The target was a putative response regulator from Geotalea.

Target sequence: MENPGAKPARKILVMDDDEMIRFIAEQTLSKAGYDVTCVADGAAAVKAYVAACKGDRPYIAVFLDLNIPGGMGGKETMKRLLDVDPAAKGFVMSGDPTDPVMQDFAVHGFHGAVDKRLLYKKAELDAILSALA

Starting minibinder sequence: NILLIRRLERFIKEAKRILEGLAKKILKITRLQEKSGGEEAEKLQKIKNHPIDDYIFYESILYHLQEQLKVAKAQ

In silico complex, binder last:
């Protein structure tokens, strides 16, 4: 039986080619109360995002690793998400906070930037996500 | 819960391997730095900072994974 008064968990999509990073992100965000989907590249991210738009529980945010070896990276992915949903809220992720895309994320259509090194810190991730309207 | 334990053990092993490789890279750059002077040593410091930052990150991840493994094994 469902818990009376419980709200459905808000959905987060995470894109990173590194299995360990995906595992950490899923664990941390799940502990923060989010429903997390992790994918390995931008093509999978777009597919998952579009499917959720057609359903009853869209993603409230996407975290997009900037570089995906052998696949569609974060900038191209964000562009395609905005083509499908102009209200899409994406956060570019990188382990290098000095990367120009991390510093100029809005120019590339991102809502914000997330230092990948924060992915194991529940309170830091929740602070970023709780600021969304 | 045996599948979660196996995943955690695999990731811990991988994190340790990554840390070992980063330590070797940092040492190699440090040795080059000791043979260098002035401007070249400063350039090498900037190059070395990247694997140092990665080392700190993976050390934190390893600690987190080891704690999760303790919890999973206690269940």
């Amino acid at each position: 039986m469902e818990n009376p008064g419980a709200k459905p968990a808000r959905k987060i999509l995470v894109m990173d080619d590194d299995e360990m990073i995906r595992f950490i992100a899923e664990q941390t965000l799940s502990k923060a109360g989010y429903d997390v989907t992790c994918v390995a590249d931008g093509a999978a991210a777009v597919k998952a995002y579009v499917a959720a738009c057609k359903g009853d529980r869209p993603y409230i945010a996407v975290f997009l690793d900037l570089n995906i070896p052998g696949g569609m990276g974060g900038k191209e992915t964000m562009k395609r998400l905005l083509d499908v949903d102009p209200a899409a809220k994406g956060f570019v992720m990188s382990g290098d906070p000095t990367d120009p895309v991390m510093q100029d994320f809005a120019v590339h259509g991102f809502h914000g930037a997330v230092d990948k090194r924060l992915l194991y810190k529940k309170a830091e991730l929740d602070a970023i996500l709780s600021a969304l309207a | 819960n045996i599948l979660l334990i196996r995943r955690l053990e695999r990731f811990i092993k991988e994190a340790k391997r990554i840390l070992e490789g980063l330590a070797k890279k940092i040492l190699k750059i440090t040795r080059l730095q000791e043979k260098s002077g002035g401007e070249e040593a400063e350039k090498l410091q900037k190059i070395k900072n990247h694997p140092i930052d990665d080392y700190i990150f993976y050390e934190s991840i390893l600690y987190h994974l080891q704690e999760q493994l303790k919890v999973a094994k206690a269940q």

All structures and binding effects described here were computed, and none was measured.

In the first round, I29L+H50N+P51A was predicted to improve binding and became the working design. Binder H50 had lacked a stable partner, whereas N50 hydrogen-bonded to target R117 through both backbone and side chain. Positions 29 and 51 stayed off the interface, making N50 the likeliest contributor, although it was not tested alone.

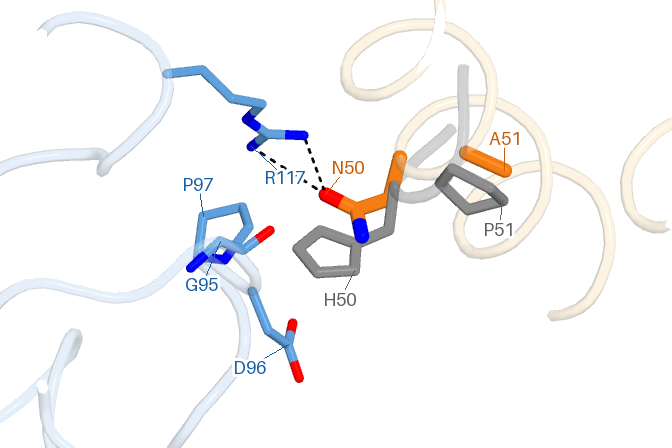
H50N+P51A near target G95, D96, P97 and R117, with old side chains gray, new ones orange and target residues blue. Here and below, any dashes link polar atoms that lie close in one sampled model; the text goes by what most predictions agree on, which may be fewer bonds.

F57M, in round two, underperformed the working design in silico. The binder's phenylalanine had rested against target I21, R117 and Y120. Methionine reached only K116 and R117, and binder N50 lost its hydrogen bonds, suggesting that the ring helped seat this part of the second helix.

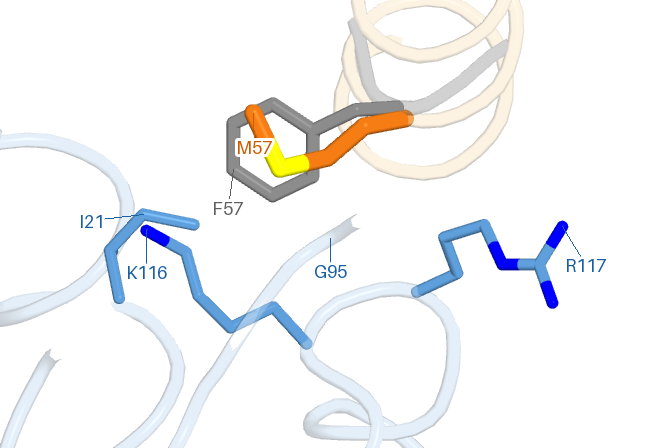
F57M among target I21, G95, K116 and R117.

A15R+F57V+S60N was predicted to bind far worse. Binder R15 gained a salt bridge with target D18, but V57 exchanged the ring's partners for target G95 and K116, and N60 lacked the serine's hydrogen bond to target Y120. These losses apparently outweighed the new charge pair.

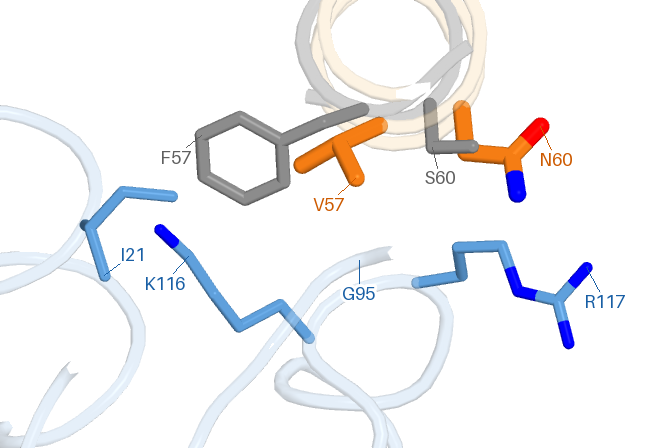
F57V+S60N beside target I21, G95, K116 and R117.

With R7K+L8W+Q68T, the design was far less likely to bind, by the model. Binder K7 and W8 still met target F23, but position 7 lost its salt bridge with target E19, and T68 withdrew from target F23 and Q27. The bonds from binder N50 and D54 to target R117 also disappeared.

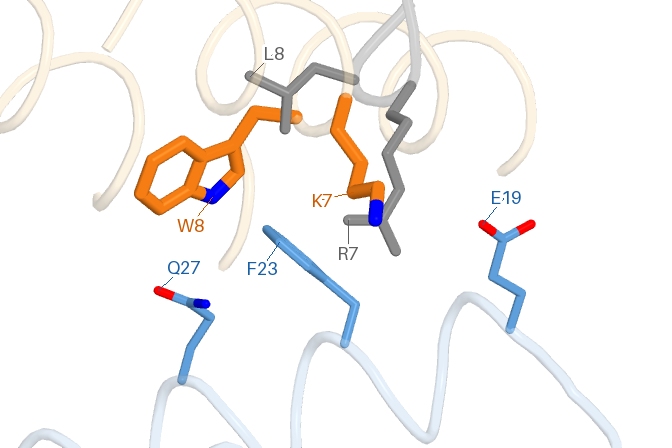
R7K+L8W with target E19, F23 and Q27.

In round five, D53G left predicted binding essentially unchanged and was not kept. The binder's aspartate had leaned on target R117, which glycine only grazed, so that contact probably contributed little.

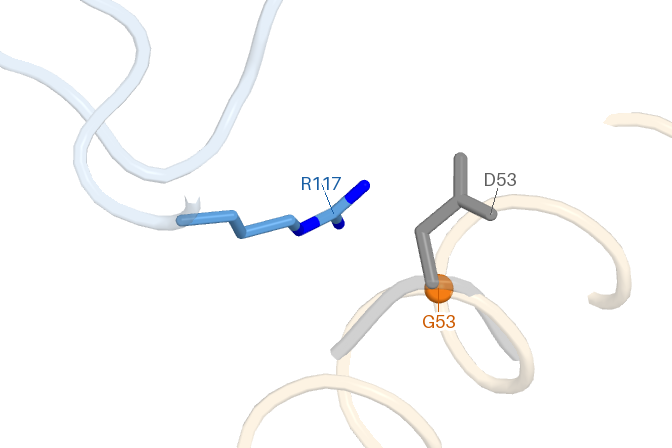
D53G next to target R117.

L4F+I61F+Q68Y greatly underperformed in silico. All three new rings contacted target F23. Binder F61 gave up target Y120, while Y68 hydrogen-bonded to target K31 instead of Q27. The contacts did not clearly explain so large a decline, though crowding around F23 was one possibility.

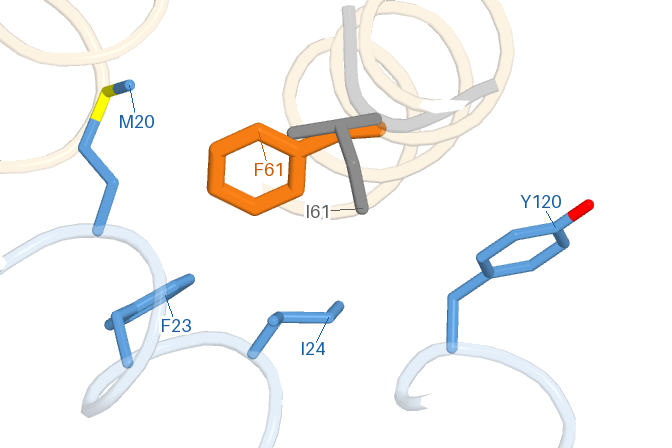
I61F among target M20, F23, I24 and Y120.

E14N+S60L+I61V was predicted to impair binding severely. Binder N14 scarcely reached target M20, L60 could not reproduce the hydroxyl's bond to target Y120, and V61 held target I24 but lost M20 and Y120. Thinner coverage of this hydrophobic surface plausibly contributed.

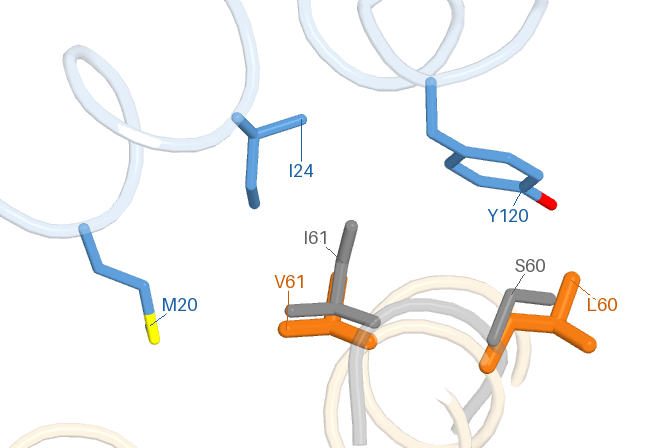
S60L+I61V facing target M20, I24 and Y120.

Round eight introduced D54E alone, and the design was predicted to bind far worse. Binder D54 had formed a salt bridge with target R117; glutamate found no lasting partner, and binder N50 also released R117. Since the charge was conserved, the arrangement appeared to depend on aspartate's shorter reach.

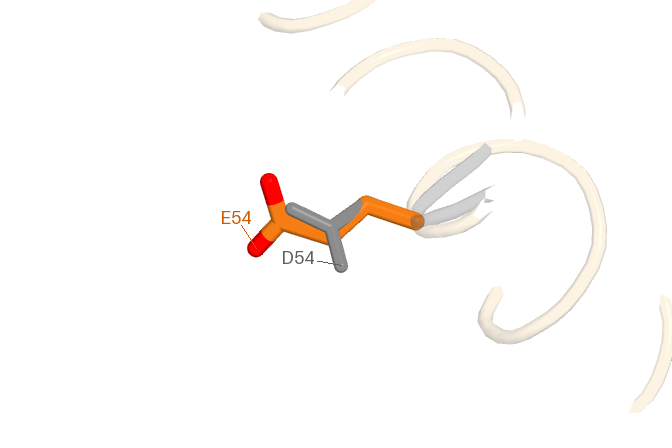
D54E, with no target residue near enough to be drawn.

I18V+F57Y+I61L made the design much less likely to bind, by the model. The binder could not be placed reliably on the target, so its new contacts were unknown. Its F57 and I61 had together covered target M20, I21, I24, R117 and Y120, a surface that may tolerate little change in shape.

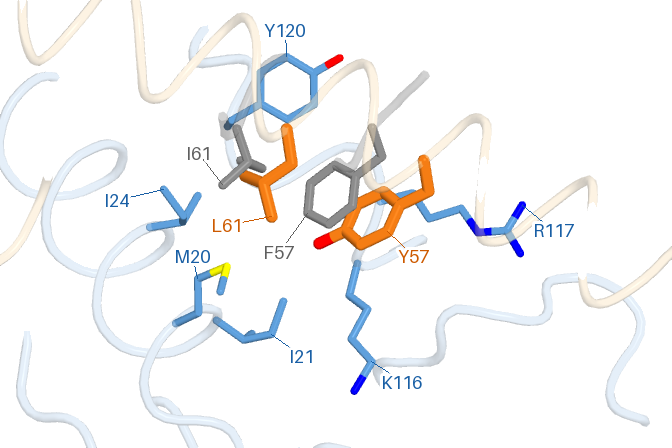
F57Y+I61L with target M20, I21, I24, R117 and Y120.

In round ten, L4I+N50L+D54I underperformed by a wide margin in silico. The aliphatic side chains at binder positions 50 and 54 could supply neither hydrogen bonds nor a countercharge to target R117, a likely source of the penalty. Binder I4 also retained only slight contact with target F23.

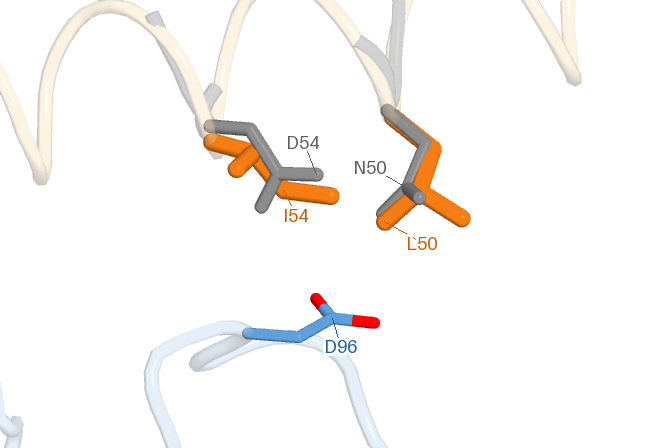
N50L+D54I near target D96.

R7Y+Y58K+H64Q was predicted to bind about as well as the working design and was not adopted. The binder shifted, its K58 pairing with target D18 and its Q64 hydrogen-bonding to the target backbone at K116, R117, L119 and Y120. These gains seemed to offset the lost salt bridge to target E19 and the release of R117 by binder N50 and D54.

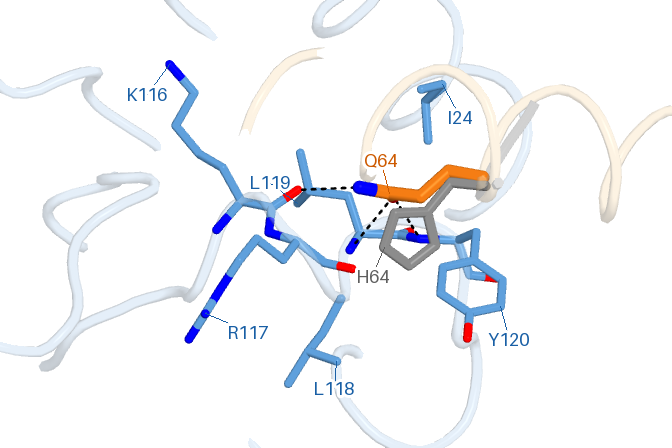
H64Q beside target I24 and the stretch from K116 to Y120.

E14R+A15V+S60Y performed on a par with the working design in silico and was set aside. Binder R14 replaced a like-charge encounter with target D18 by a salt bridge, and V15 settled against target M20. However, Y60 lost the hydrogen bond to target Y120, so opposing effects may have cancelled.

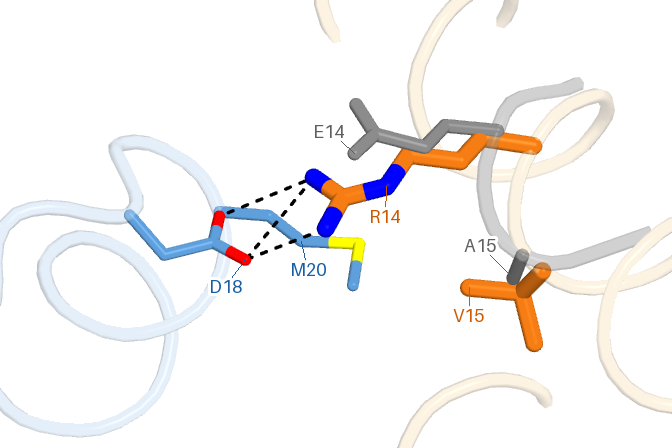
E14R+A15V with target D18 and M20.

In round thirteen, L4Q+R7K+A15N was predicted to impair binding greatly. Polar Q4 in the binder abandoned target F23, K7 lacked the salt bridge to target E19, and N15 remained marginal to target M20. Removing leucine from the aromatic ring may have mattered, but its effect was not isolated.

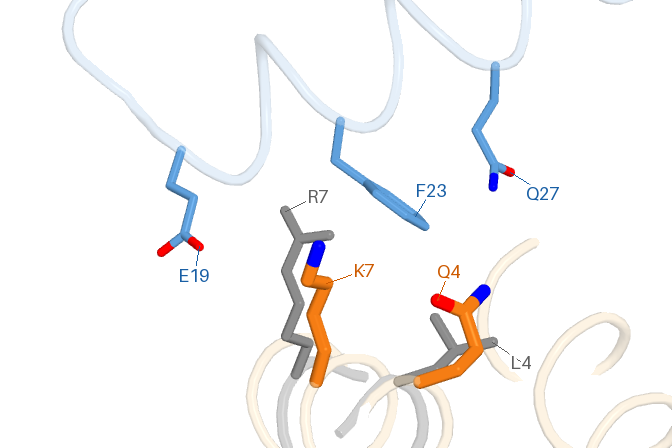
L4Q+R7K near target E19, F23 and Q27.

The L8F+N50I+I61M variant was far less likely to bind, by the model. Binder F8 kept target F23, but M61 lost target M20 and I50 made no stable contact. Binder D54 also parted from target R117, again suggesting that N50 and D54 held the arginine jointly.

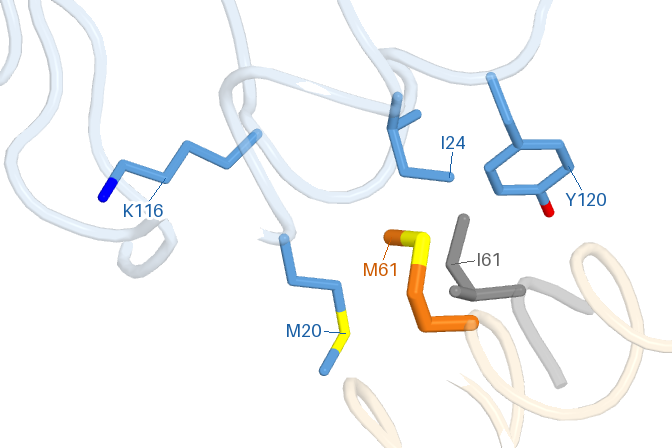
I61M among target M20, I24, K116 and Y120.

D53W was predicted to bind worse. The binder's tryptophan only brushed target R117, and neighbouring N50 and D54 lost their bonds to it. Because glycine had been tolerated here, added bulk was a likelier cause than the missing charge.

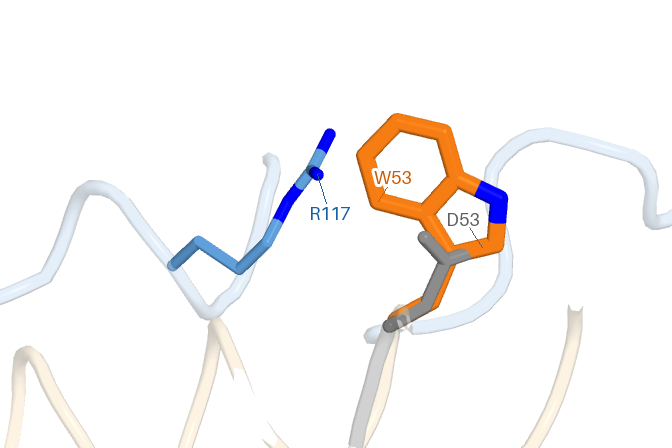
D53W next to target R117.

In round sixteen, L4Y+E14L+A15G underperformed in silico. Binder Y4 added target Q27 to its F23 contact, while L14 and, weakly, G15 still met target M20. The cost may have arisen elsewhere: binder R7 switched from target E19 to E26, and binder N50 let go of target R117.

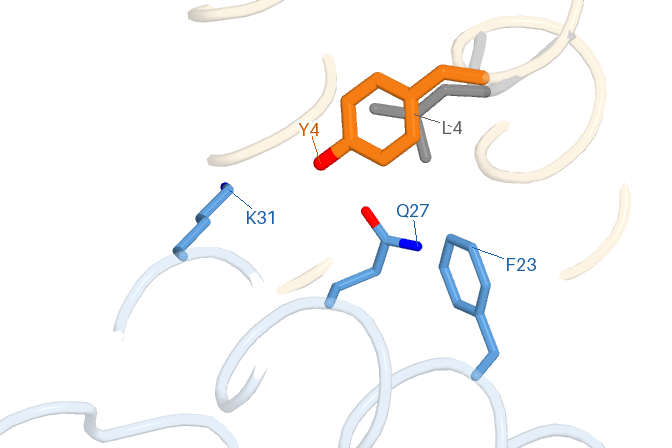
L4Y beside target F23, Q27 and K31.

Q68L outperformed the working design in silico and was carried forward. Binder L68 stayed against target F23 while forfeiting the hydrogen bond to target Q27. Binder A15 and L65 closed on target M20, although S60 and I61 eased away from target Y120. A nonpolar neighbour for F23 was apparently worth more than the polar bond.

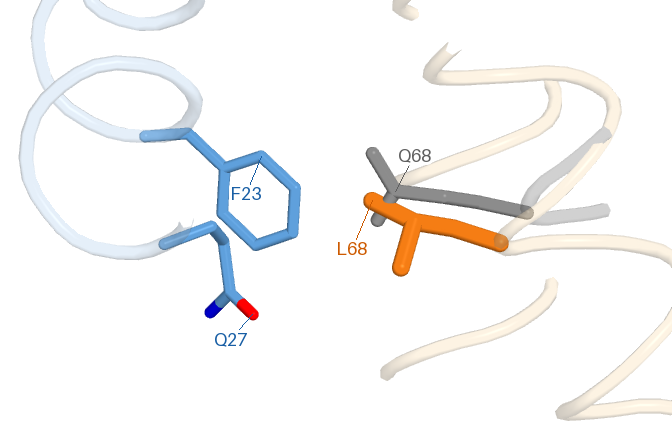
Q68L with target F23 and Q27.

On this new background, D54Q+F57W+I61Y was predicted to bind far worse. No dependable placement of the binder emerged, leaving the new contacts uncertain. The substitutions removed the charge that had paired with target R117 and enlarged two hydrophobic interface residues, and either change could have spoiled the fit.

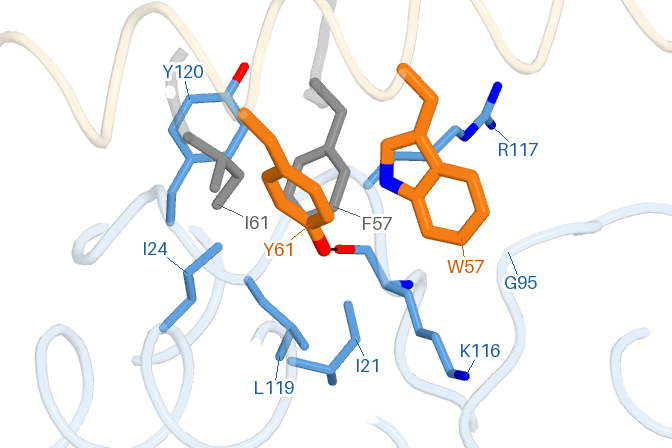
F57W+I61Y among target I21, I24, K116, R117 and Y120.

In round nineteen, R7M+E14K+H64I was predicted to improve binding and was retained. Binder M7 kept target F23 without the E19 salt bridge, which thus seemed dispensable. Binder K14 paired with target D18 and lay along M20, and I64 pressed against target I24, which histidine had only skimmed. Charge pairing and hydrophobic contact both plausibly helped, but their shares could not be separated.

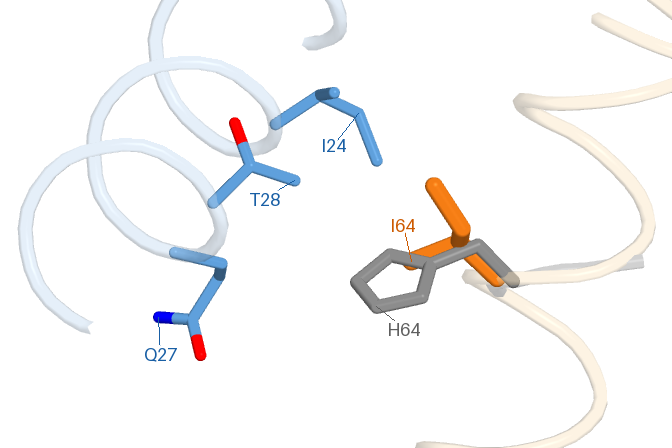
H64I near target I24, Q27 and T28.

The best design overall carried R7M+E14K+I29L+H50N+P51A+H64I+Q68L. It was predicted to bind far better than the starting design, with a confidently modelled interface.

Final sequence: NILLIRMLERFIKKAKRILEGLAKKILKLTRLQEKSGGEEAEKLQKIKNNAIDDYIFYESILYILQELLKVAKAQ

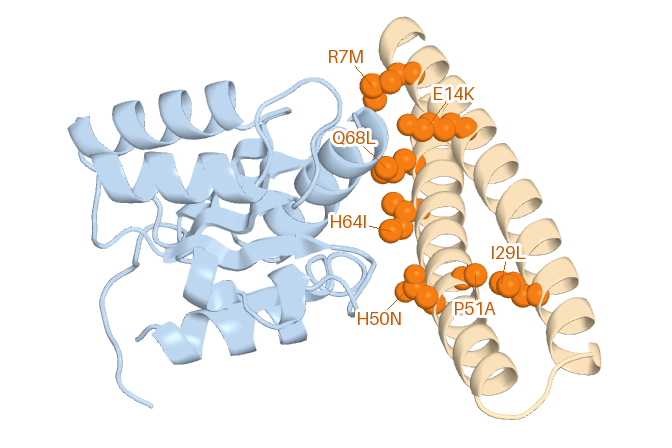
The final complex, with the target pale blue, the binder pale orange and side chains that differ from the start as orange spheres.

Taken together, the predictions favored a hydrophobic face of moderate bulk against the target helix bearing M20, I21, F23 and I24. Binder L4, M7, L8, F11, L65 and L68 surrounded target F23, while binder Y58, I61 and I64 helped cover target M20 and I24. Single substitutions supported leucine over glutamine at binder position 68 and phenylalanine over methionine at 57, where the ring spanned target I21, R117 and Y120. Every variant replacing binder I61 fared far worse in silico, though always alongside other changes.

Around this face, the predictions favored closely matched polar partners: binder N50 and D54 for target R117, binder R10 for target E19 (present from the start and never varied) and, less certainly, a positive residue at binder position 14 for target D18. They argued against lengthening D54, making position 50 or 54 hydrophobic, adding bulk at 53, reshaping F57 or I61, and introducing several aromatic rings at once around target F23.